Side-chain changes in a minibinder against phosphoribosylglycinamide formyltransferase 1

The surface this binder covered on its target, bacterial phosphoribosylglycinamide formyltransferase 1, consisted of a short strand, the loop and helix leading into it, and one face of a neighboring helix. Every structure and binding outcome here was computed, and none was measured experimentally.

Target sequence: MVLLGGFGIIREPLLSACPKGILSYHHGDMRKYRGMPPGLWELYHGEKEIGITVQRIAAGLDCGVPIVEKHLPIHPHDTLGTLKARLRQEDEDMLYAALKKVADPSFQPTPLQSLGKVYTFPNLRQWLVLNLRIAARRRRGTRATRSAEDRQPPRQQAVVKAHD

Starting binder, 74 residues: SELEARLRALLFALAFAKSEEEKERLRKQIEKVAEEMEKEEKENGKTDNPGLIKIAKLMVELSKQGIPVFFFYN

The two are predicted to dock like this:
């Protein structure tokens, strides 16, 4: 499901005309990660979890008031693709939760005390570093699995050796 | 599904409707499609996107209250 996307900066007259505000779906924790692309910089920096935020927007990029927030784990074998797929599985539930809160006349969201850095697309060097870090984390996950297997009887090593 | 695709199109149209007459027409169409999808769920057990029905009903209610809600990815 795709509701709305990529609207850019909303002009002040529109913001003033919508007293309950306009909702924006952000794959990130706005205290740490603002901007784009979704999931990339969390993976780049080795975060163990990623945030999802539905915000009521204000002037400026990703500086509105969060309505609904959730955090999901980032697994050692995650790629950018697997992480984005996991994030998309939450889209409908997050949207529904945000709509329920906006529909409640007693709801008063709490503004954030601090805002994270604004990110944009990586340059070539950053893209290469990202992919090396993803590969290294996957390799460490494989070594951790092998270490757990090495604590078991030697029969499993012989089976692997015969697989050719 | 055909009903799911139609519901998504109606929700998109409601978000950008400018007149109250157009909004009311779209709300009624959304309610009708949502009811059809609920009937299929009861008869066949499961729909492809049950969350979409809940979202559609809430968007209709917010529209009736004069609370326009737009969603977009950042």
């Amino acid at each position: 499901m795709v509701l709305l996307g990529g609207f850019g900066i909303i002009r002040e007259p529109l913001l003033s005309a919508c007293p309950k505000g306009i909702l924006s779906y952000h794959h990130g924790d706005m205290r740490k990660y603002r901007g784009m692309p979704p999931g990339l910089w969390e993976l780049y920096h080795g975060e163990k979890e990623i945030g999802i935020t539905v915000q009521r927007i204000a002037a400026g990029l990703d500086c509105g008031v969060p309505i609904v927030e959730k955090h999901l784990p980032i697994h050692p074998h995650d790629t950018l693709g697997t992480l984005k797929a996991r994030l998309r599985q939450e889209d409908e539930d997050m949207l529904y939760a945000a709509l329920k809160k906006v529909a409640d006349p007693s709801f008063q969201p709490t503004p954030l005390q601090s805002l994270g850095k604004v990110y944009t697309f990586p340059n070539l060097r950053q893209w290469l570093v990202l992919n090396l870090r993803i590969a290294a984390r996957r390799r460490r996950g494989t070594r951790a699995t092998r270490s757990a297997e090495d604590r078991q009887p030697p029969r499993q090593q012989a089976v692997v050796k015969a697989h050719d | 599904s055909e009903l799911e695709a139609r519901l998504r199109a109606l929700l998109f149209a409601l978000a950008f409707a400018k007149s109250e007459e157009e909004k009311e027409r779209l709300r009624k169409q959304i309610e009708k499609v949502a009811e059809e999808m609920e009937k299929e769920e009861k008869e066949n057990g499961k729909t492809d996107n049950p969350g979409l029905i809940k979202i559609a009903k809430l968007m209709v209610e917010l529209s009736k209250q004069g609370i326009p809600v737009f969603f977009f990815y950042n």

The start had no reliably predicted pose. Each mutant was compared with the parent sequence, meaning the best design up to that point. All changes were in the binder.

The first mutant was Y73H, in the C-terminal loop, where no contacts could be assigned. It was predicted to bind much like the parent sequence and was set aside. Its pose remained uncertain.

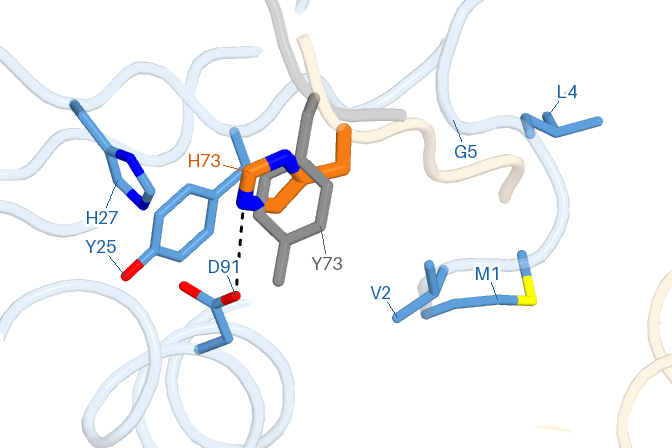
Y73H with target V2, L4 and Y25; close-ups show old side chains in gray, new ones in orange and target residues in blue. In every panel, a dashed line is a polar contact in that particular model; only those that persist from model to model count as bonds in the text.

K54Q in helix 3 came with F72L in the strand, again without known contacts. Predicted engagement of the target waned. With no trustworthy pose, there was no structural explanation.

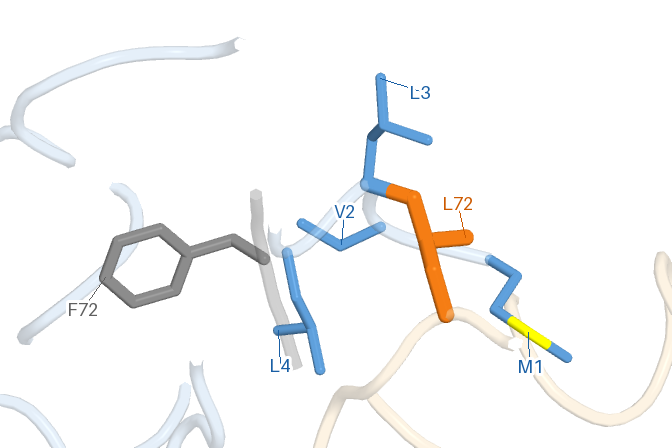
F72L with target M1 to L4, the old binder overlaid on the new pose.

I55M in helix 3 and F70L in the strand also replaced residues with no assignable partners. The computed verdict was destabilizing for binding. The pose stayed unresolved, as did the reason.

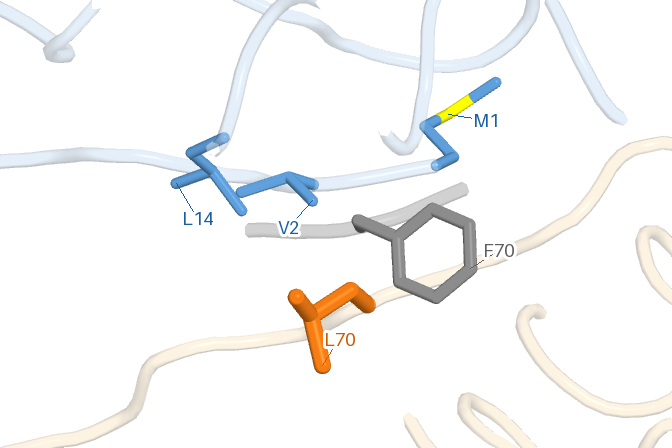
F70L with target M1, V2 and L14, the old binder overlaid on the new pose.

The next mutant combined E4K in helix 1, K64E in helix 3 and I67K in the following loop, none with known partners. It strengthened predicted binding and became the parent sequence. A credible pose emerged, although none of the new residues held a steady contact. Redistributed charge may have favored one orientation, but no single change could be credited.

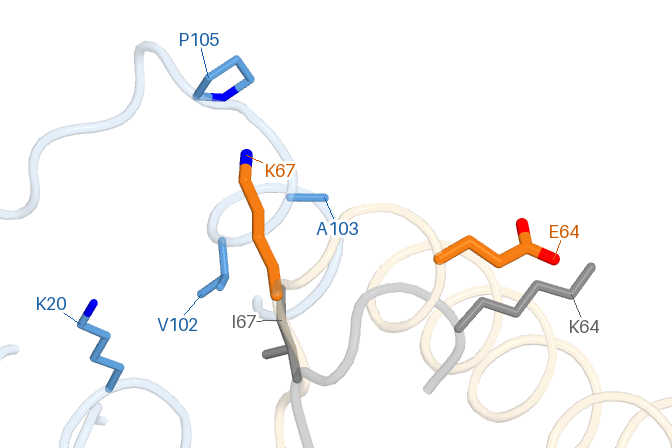
I67K and K64E with target K20, V102, A103 and P105.

R8M replaced a helix 1 arginine with no consistent target contact. For predicted binding it was roughly neutral, so R8 stayed. The methionine rested on target L3 and binder F16 reached target A17, without a clear benefit.

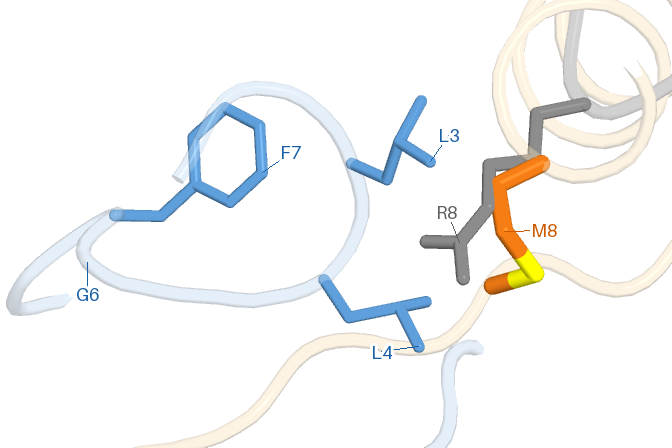
R8M with target L3, L4, G6 and F7.

F70A removed a ring from the strand, where F70 had made a backbone hydrogen bond to target L23. The mutant was predicted to bind more tightly and was carried forward. A70 kept that bond and settled against target I22, while binder F72 left I22 and binder N74 lost a hydrogen bond to target S24. A small side chain probably let the paired strands fit more comfortably.

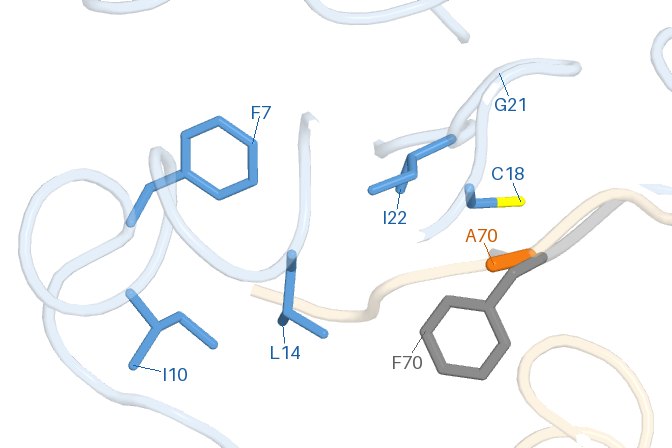
F70A with target C18, G21 and I22.

Next door, F71I replaced a ring lying against target L23 and L95. Modelled engagement intensified, making this the parent sequence. I71 touched only L95, and binder N74 lost a hydrogen bond to the backbone of target Y25. The contacts did not explain the gain, though β-branched isoleucine generally suits strands.

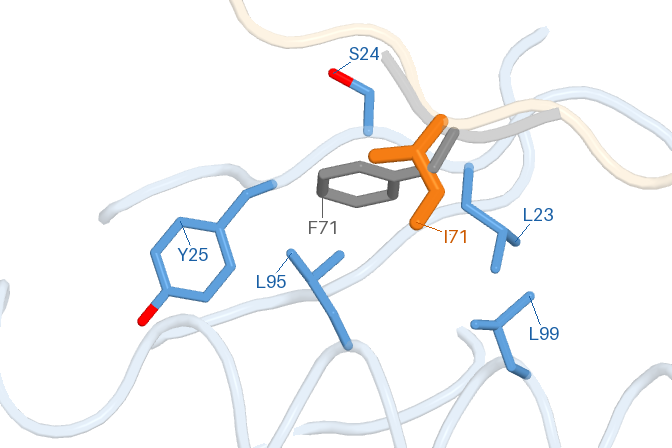
F71I with target L23, L95 and L99.

L62F enlarged a helix 3 residue that sat on target A103. The computed verdict was strongly destabilizing for binding. The ring reached both L99 and A103 of the target, and binder K4 and N74 gained polar contacts, but binder F16 came off target I22. The extra bulk may have shifted the whole binder.

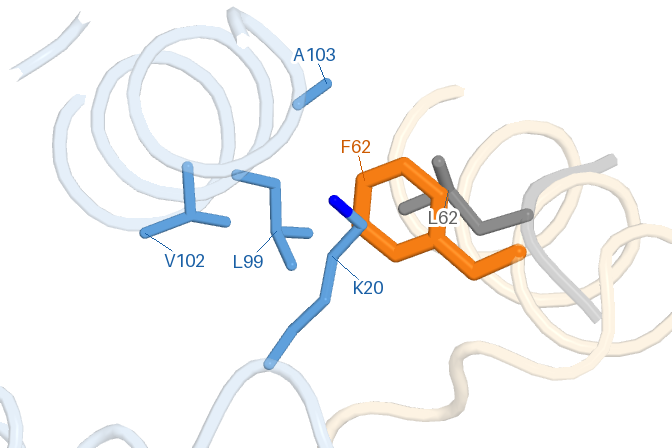
L62F with target L99, V102 and A103.

K54Q, M59A and F72L came together. K54 had leaned on target Y96 and M59 on target L99, while F72 had covered target L4 and I10 and hydrogen-bonded through its backbone to L23 and S24. The combination greatly weakened predicted binding. Q54 still met Y96, but A59 lost contact and L72 kept only the L23 bond. Lost hydrophobic packing was the likely cost, though the changes could not be separated.

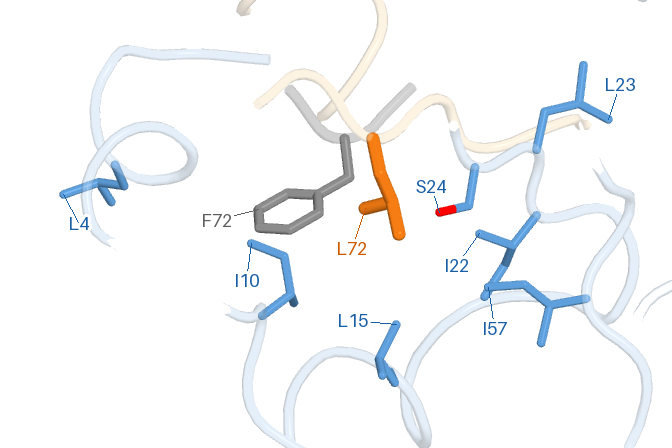
F72L with target L4, I10, L23 and S24.

Another mutant joined R8Y and P68M to F72L. R8 by now formed a salt bridge with target E92, loop residue P68 lay on target P19, and F72 had the contacts just described. For predicted binding, the set was highly detrimental. Y8 only grazed E92, M68 traded P19 for a backbone bond to target K20, and L72 met target I10, I22 and S24 while keeping the L23 bond. Binder F16 and Y73 left target I22 and L95, respectively. Losing the charge pair and the rigid proline could both have mattered.

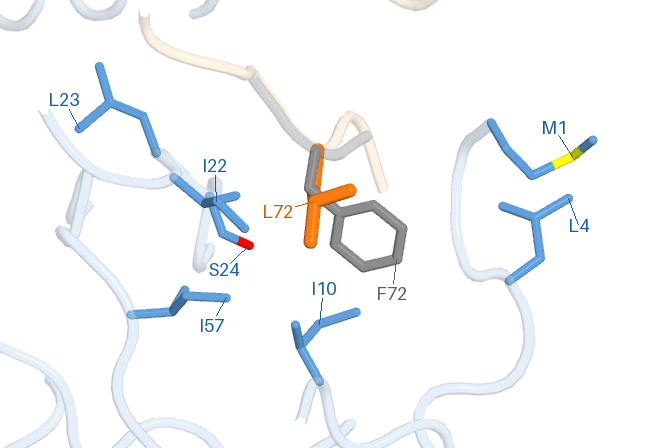
F72L with target I10, I22, L23 and S24.

M59F, K67E and Y73L replaced residues resting on target L99, K20 and L95, respectively. This mutant was predicted to bind far more loosely. No dependable pose remained, so the loss could not be traced to one change.

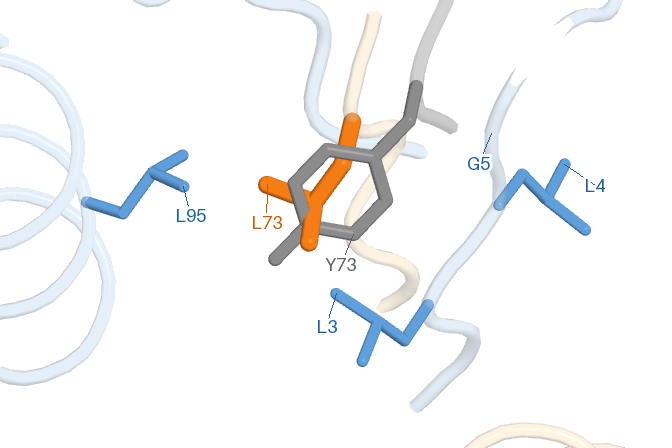
Y73L with target L3, L4, G5 and L95.

F12L and L62I altered a helix 1 contact with target L4 and the helix 3 contact with target A103. Modelled engagement waned sharply. I62 still touched A103, but L12 lost its contact, binder F16 left target A17 and I22, and binder A70 lost a backbone bond to target G21. Either the missing ring or β-branching within a helix might have disturbed the fit.

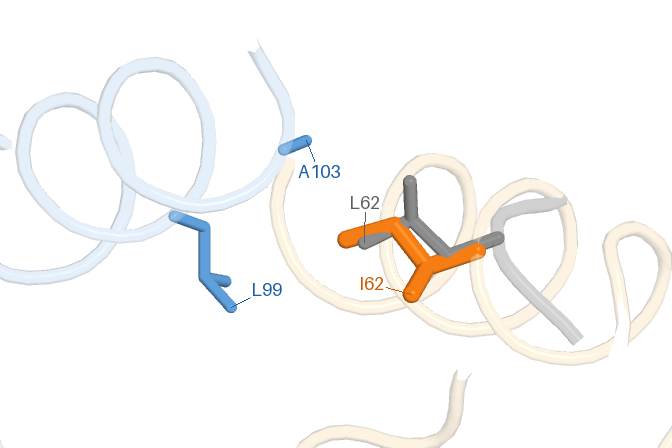
L62I with target L99 and A103.

L52F changed a helix 3 leucine that just brushed target E92. The computed verdict was destabilizing for binding. The ring made equally little contact, and the salt bridge to E92 passed from binder R8 to binder K4. The larger side chain may have disturbed nearby helix packing without adding useful contact.

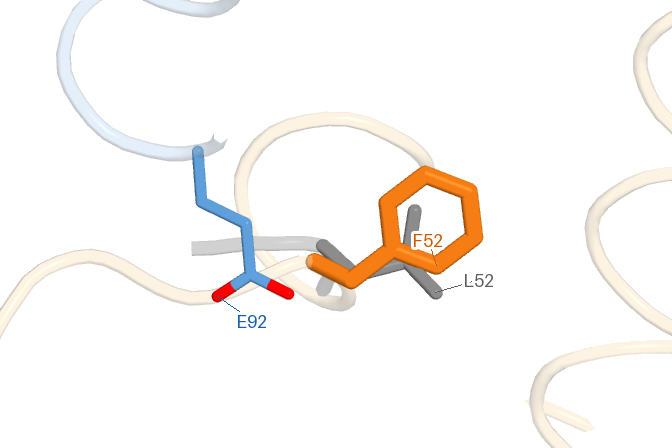
L52F with target E92.

I71R put a charge in place of the strand isoleucine touching target L95. It severely weakened predicted binding. The pose became unreliable, plausibly because burying arginine among the target's leucines was costly.

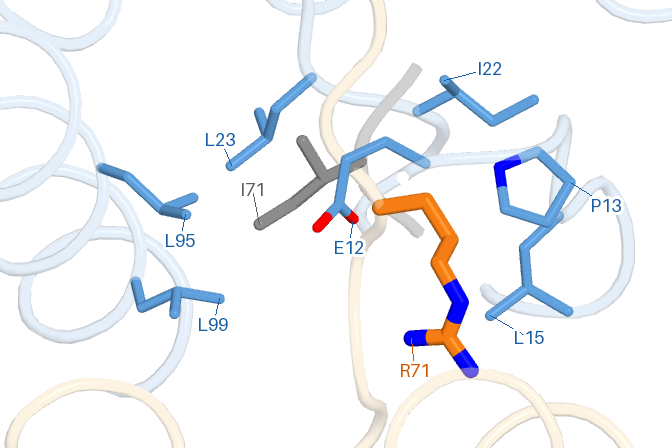
I71R with target L23, L95 and L99.

N49F and A56G both fell in helix 3, where N49 had touched and hydrogen-bonded to target E92 and A56 had no steady partner. For predicted binding, the pair was beneficial, and it entered the parent sequence. Neither new residue held a target contact, but binder P68 gained a backbone bond to target K20. The benefit was probably indirect, and neither change was tested alone.

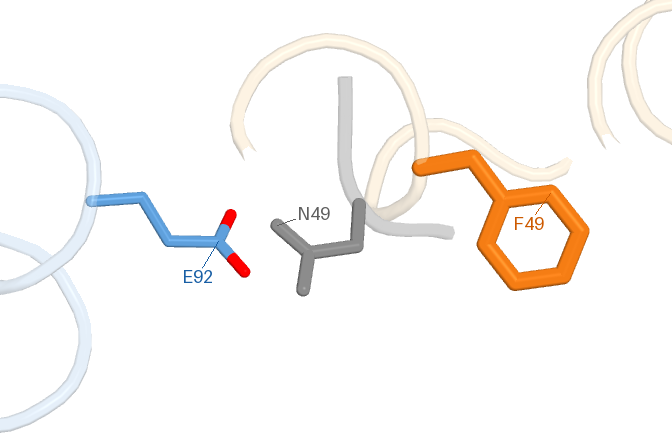
N49F with target E92.

G51R and P68A replaced a helix 3 glycine barely reaching target E92 and the proline that met target P19 and bonded to K20. The mutant was predicted to bind much more loosely. Its pose was uncertain; crowding at binder position 51 and a more flexible loop were both possible causes.

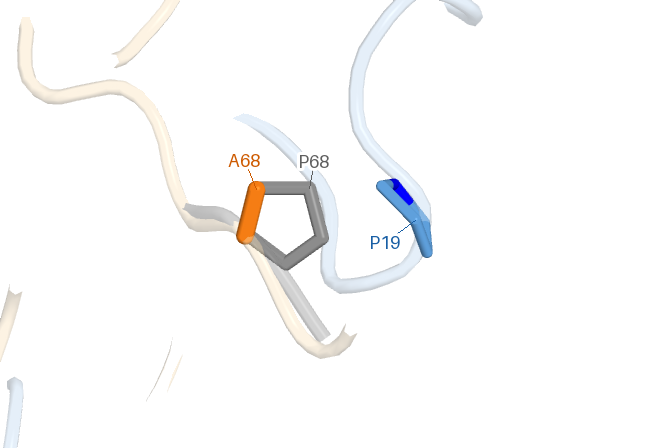
P68A with target P19.

G51R was then combined with K54Q and Y73H, at positions that had grazed target E92 and rested on target Y96 and L95, respectively. Predicted engagement fell steeply. R51 lay against target E92, D93 and Y96, forming a salt bridge with D93, and Q54 stayed on Y96. However, H73 moved to target M1, binder F16 left target I22, and binder P68 lost its bond to target K20. The new charge pair apparently could not offset the losses elsewhere.

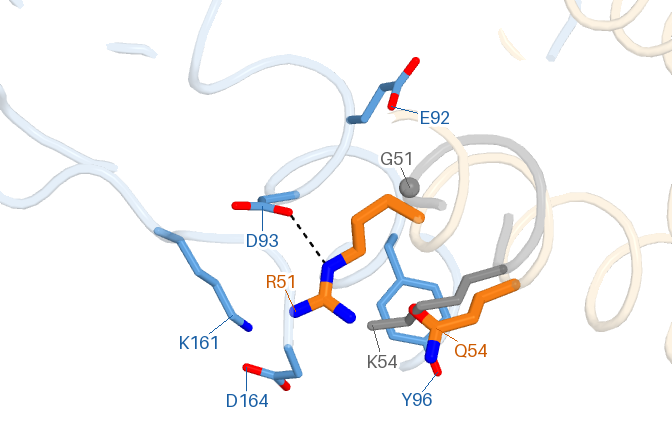
G51R and K54Q with target E92, D93 and Y96.

G51R and Y73H, replacing those same E92 and L95 contacts, were also tried with K32E, at a helix 2 position with no steady target partner. The computed verdict was strongly destabilizing for binding. R51 again paired with target D93, E32 made no lasting contact, and H73 only skimmed target Y25 and L95. Binder D48 came close to target E92, so repulsion may have added to the weaker packing.

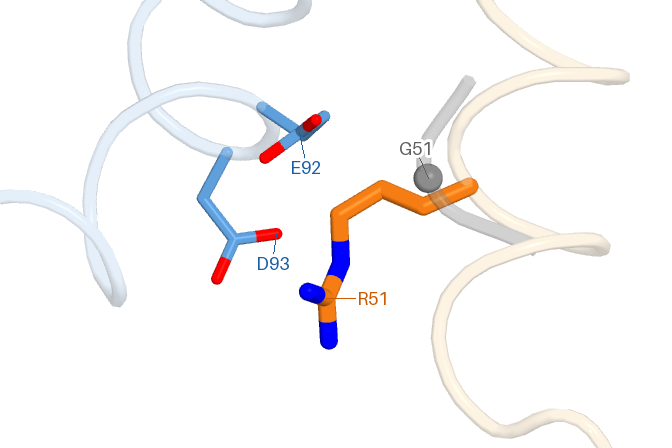
G51R with target E92 and D93.

The best design overall was the N49F/A56G mutant, which also carried E4K, K64E, I67K, F70A and F71I. It had a confidently modelled interface and far better predicted binding than the start.

Final binder: SELKARLRALLFALAFAKSEEEKERLRKQIEKVAEEMEKEEKENGKTDFPGLIKIGKLMVELSEQGKPVAIFYN

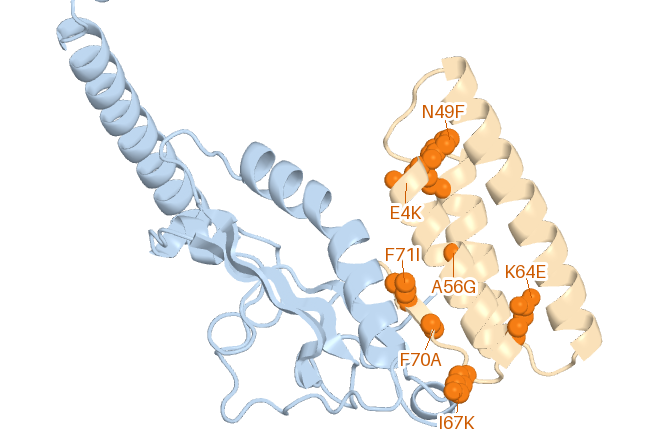
The final complex, with the target in pale blue, the binder in pale orange and side chains differing from the start as orange spheres.

The predictions favored a binder that paired its backbone with the target's strand, through binder P68, A70 and F72 bonding to target K20, G21 and L23. Alanine was preferred to phenylalanine at binder position 70, and isoleucine to phenylalanine or arginine at 71. Hydrophobic side chains carried most of the remaining interface: binder I55, L58, M59, L62, V69, I71 and Y73 covered the patch around target L95, Y96, L99 and A103, while binder F16 sat against target L14, A17, C18 and I22. At the edges, binder K54 and K67 leaned on target Y96 and K20, and binder K4 and R8 supplied positive charge for target E92.

The predictions disfavored phenylalanine at binder positions 52 and 62 and arginine at 71. Every mutant containing G51R or F72L, or replacing M59 or P68, also fared worse, although those changes always came with others. Extra contacts were no guarantee of better predicted binding, particularly when binder F16 was pulled away from target I22.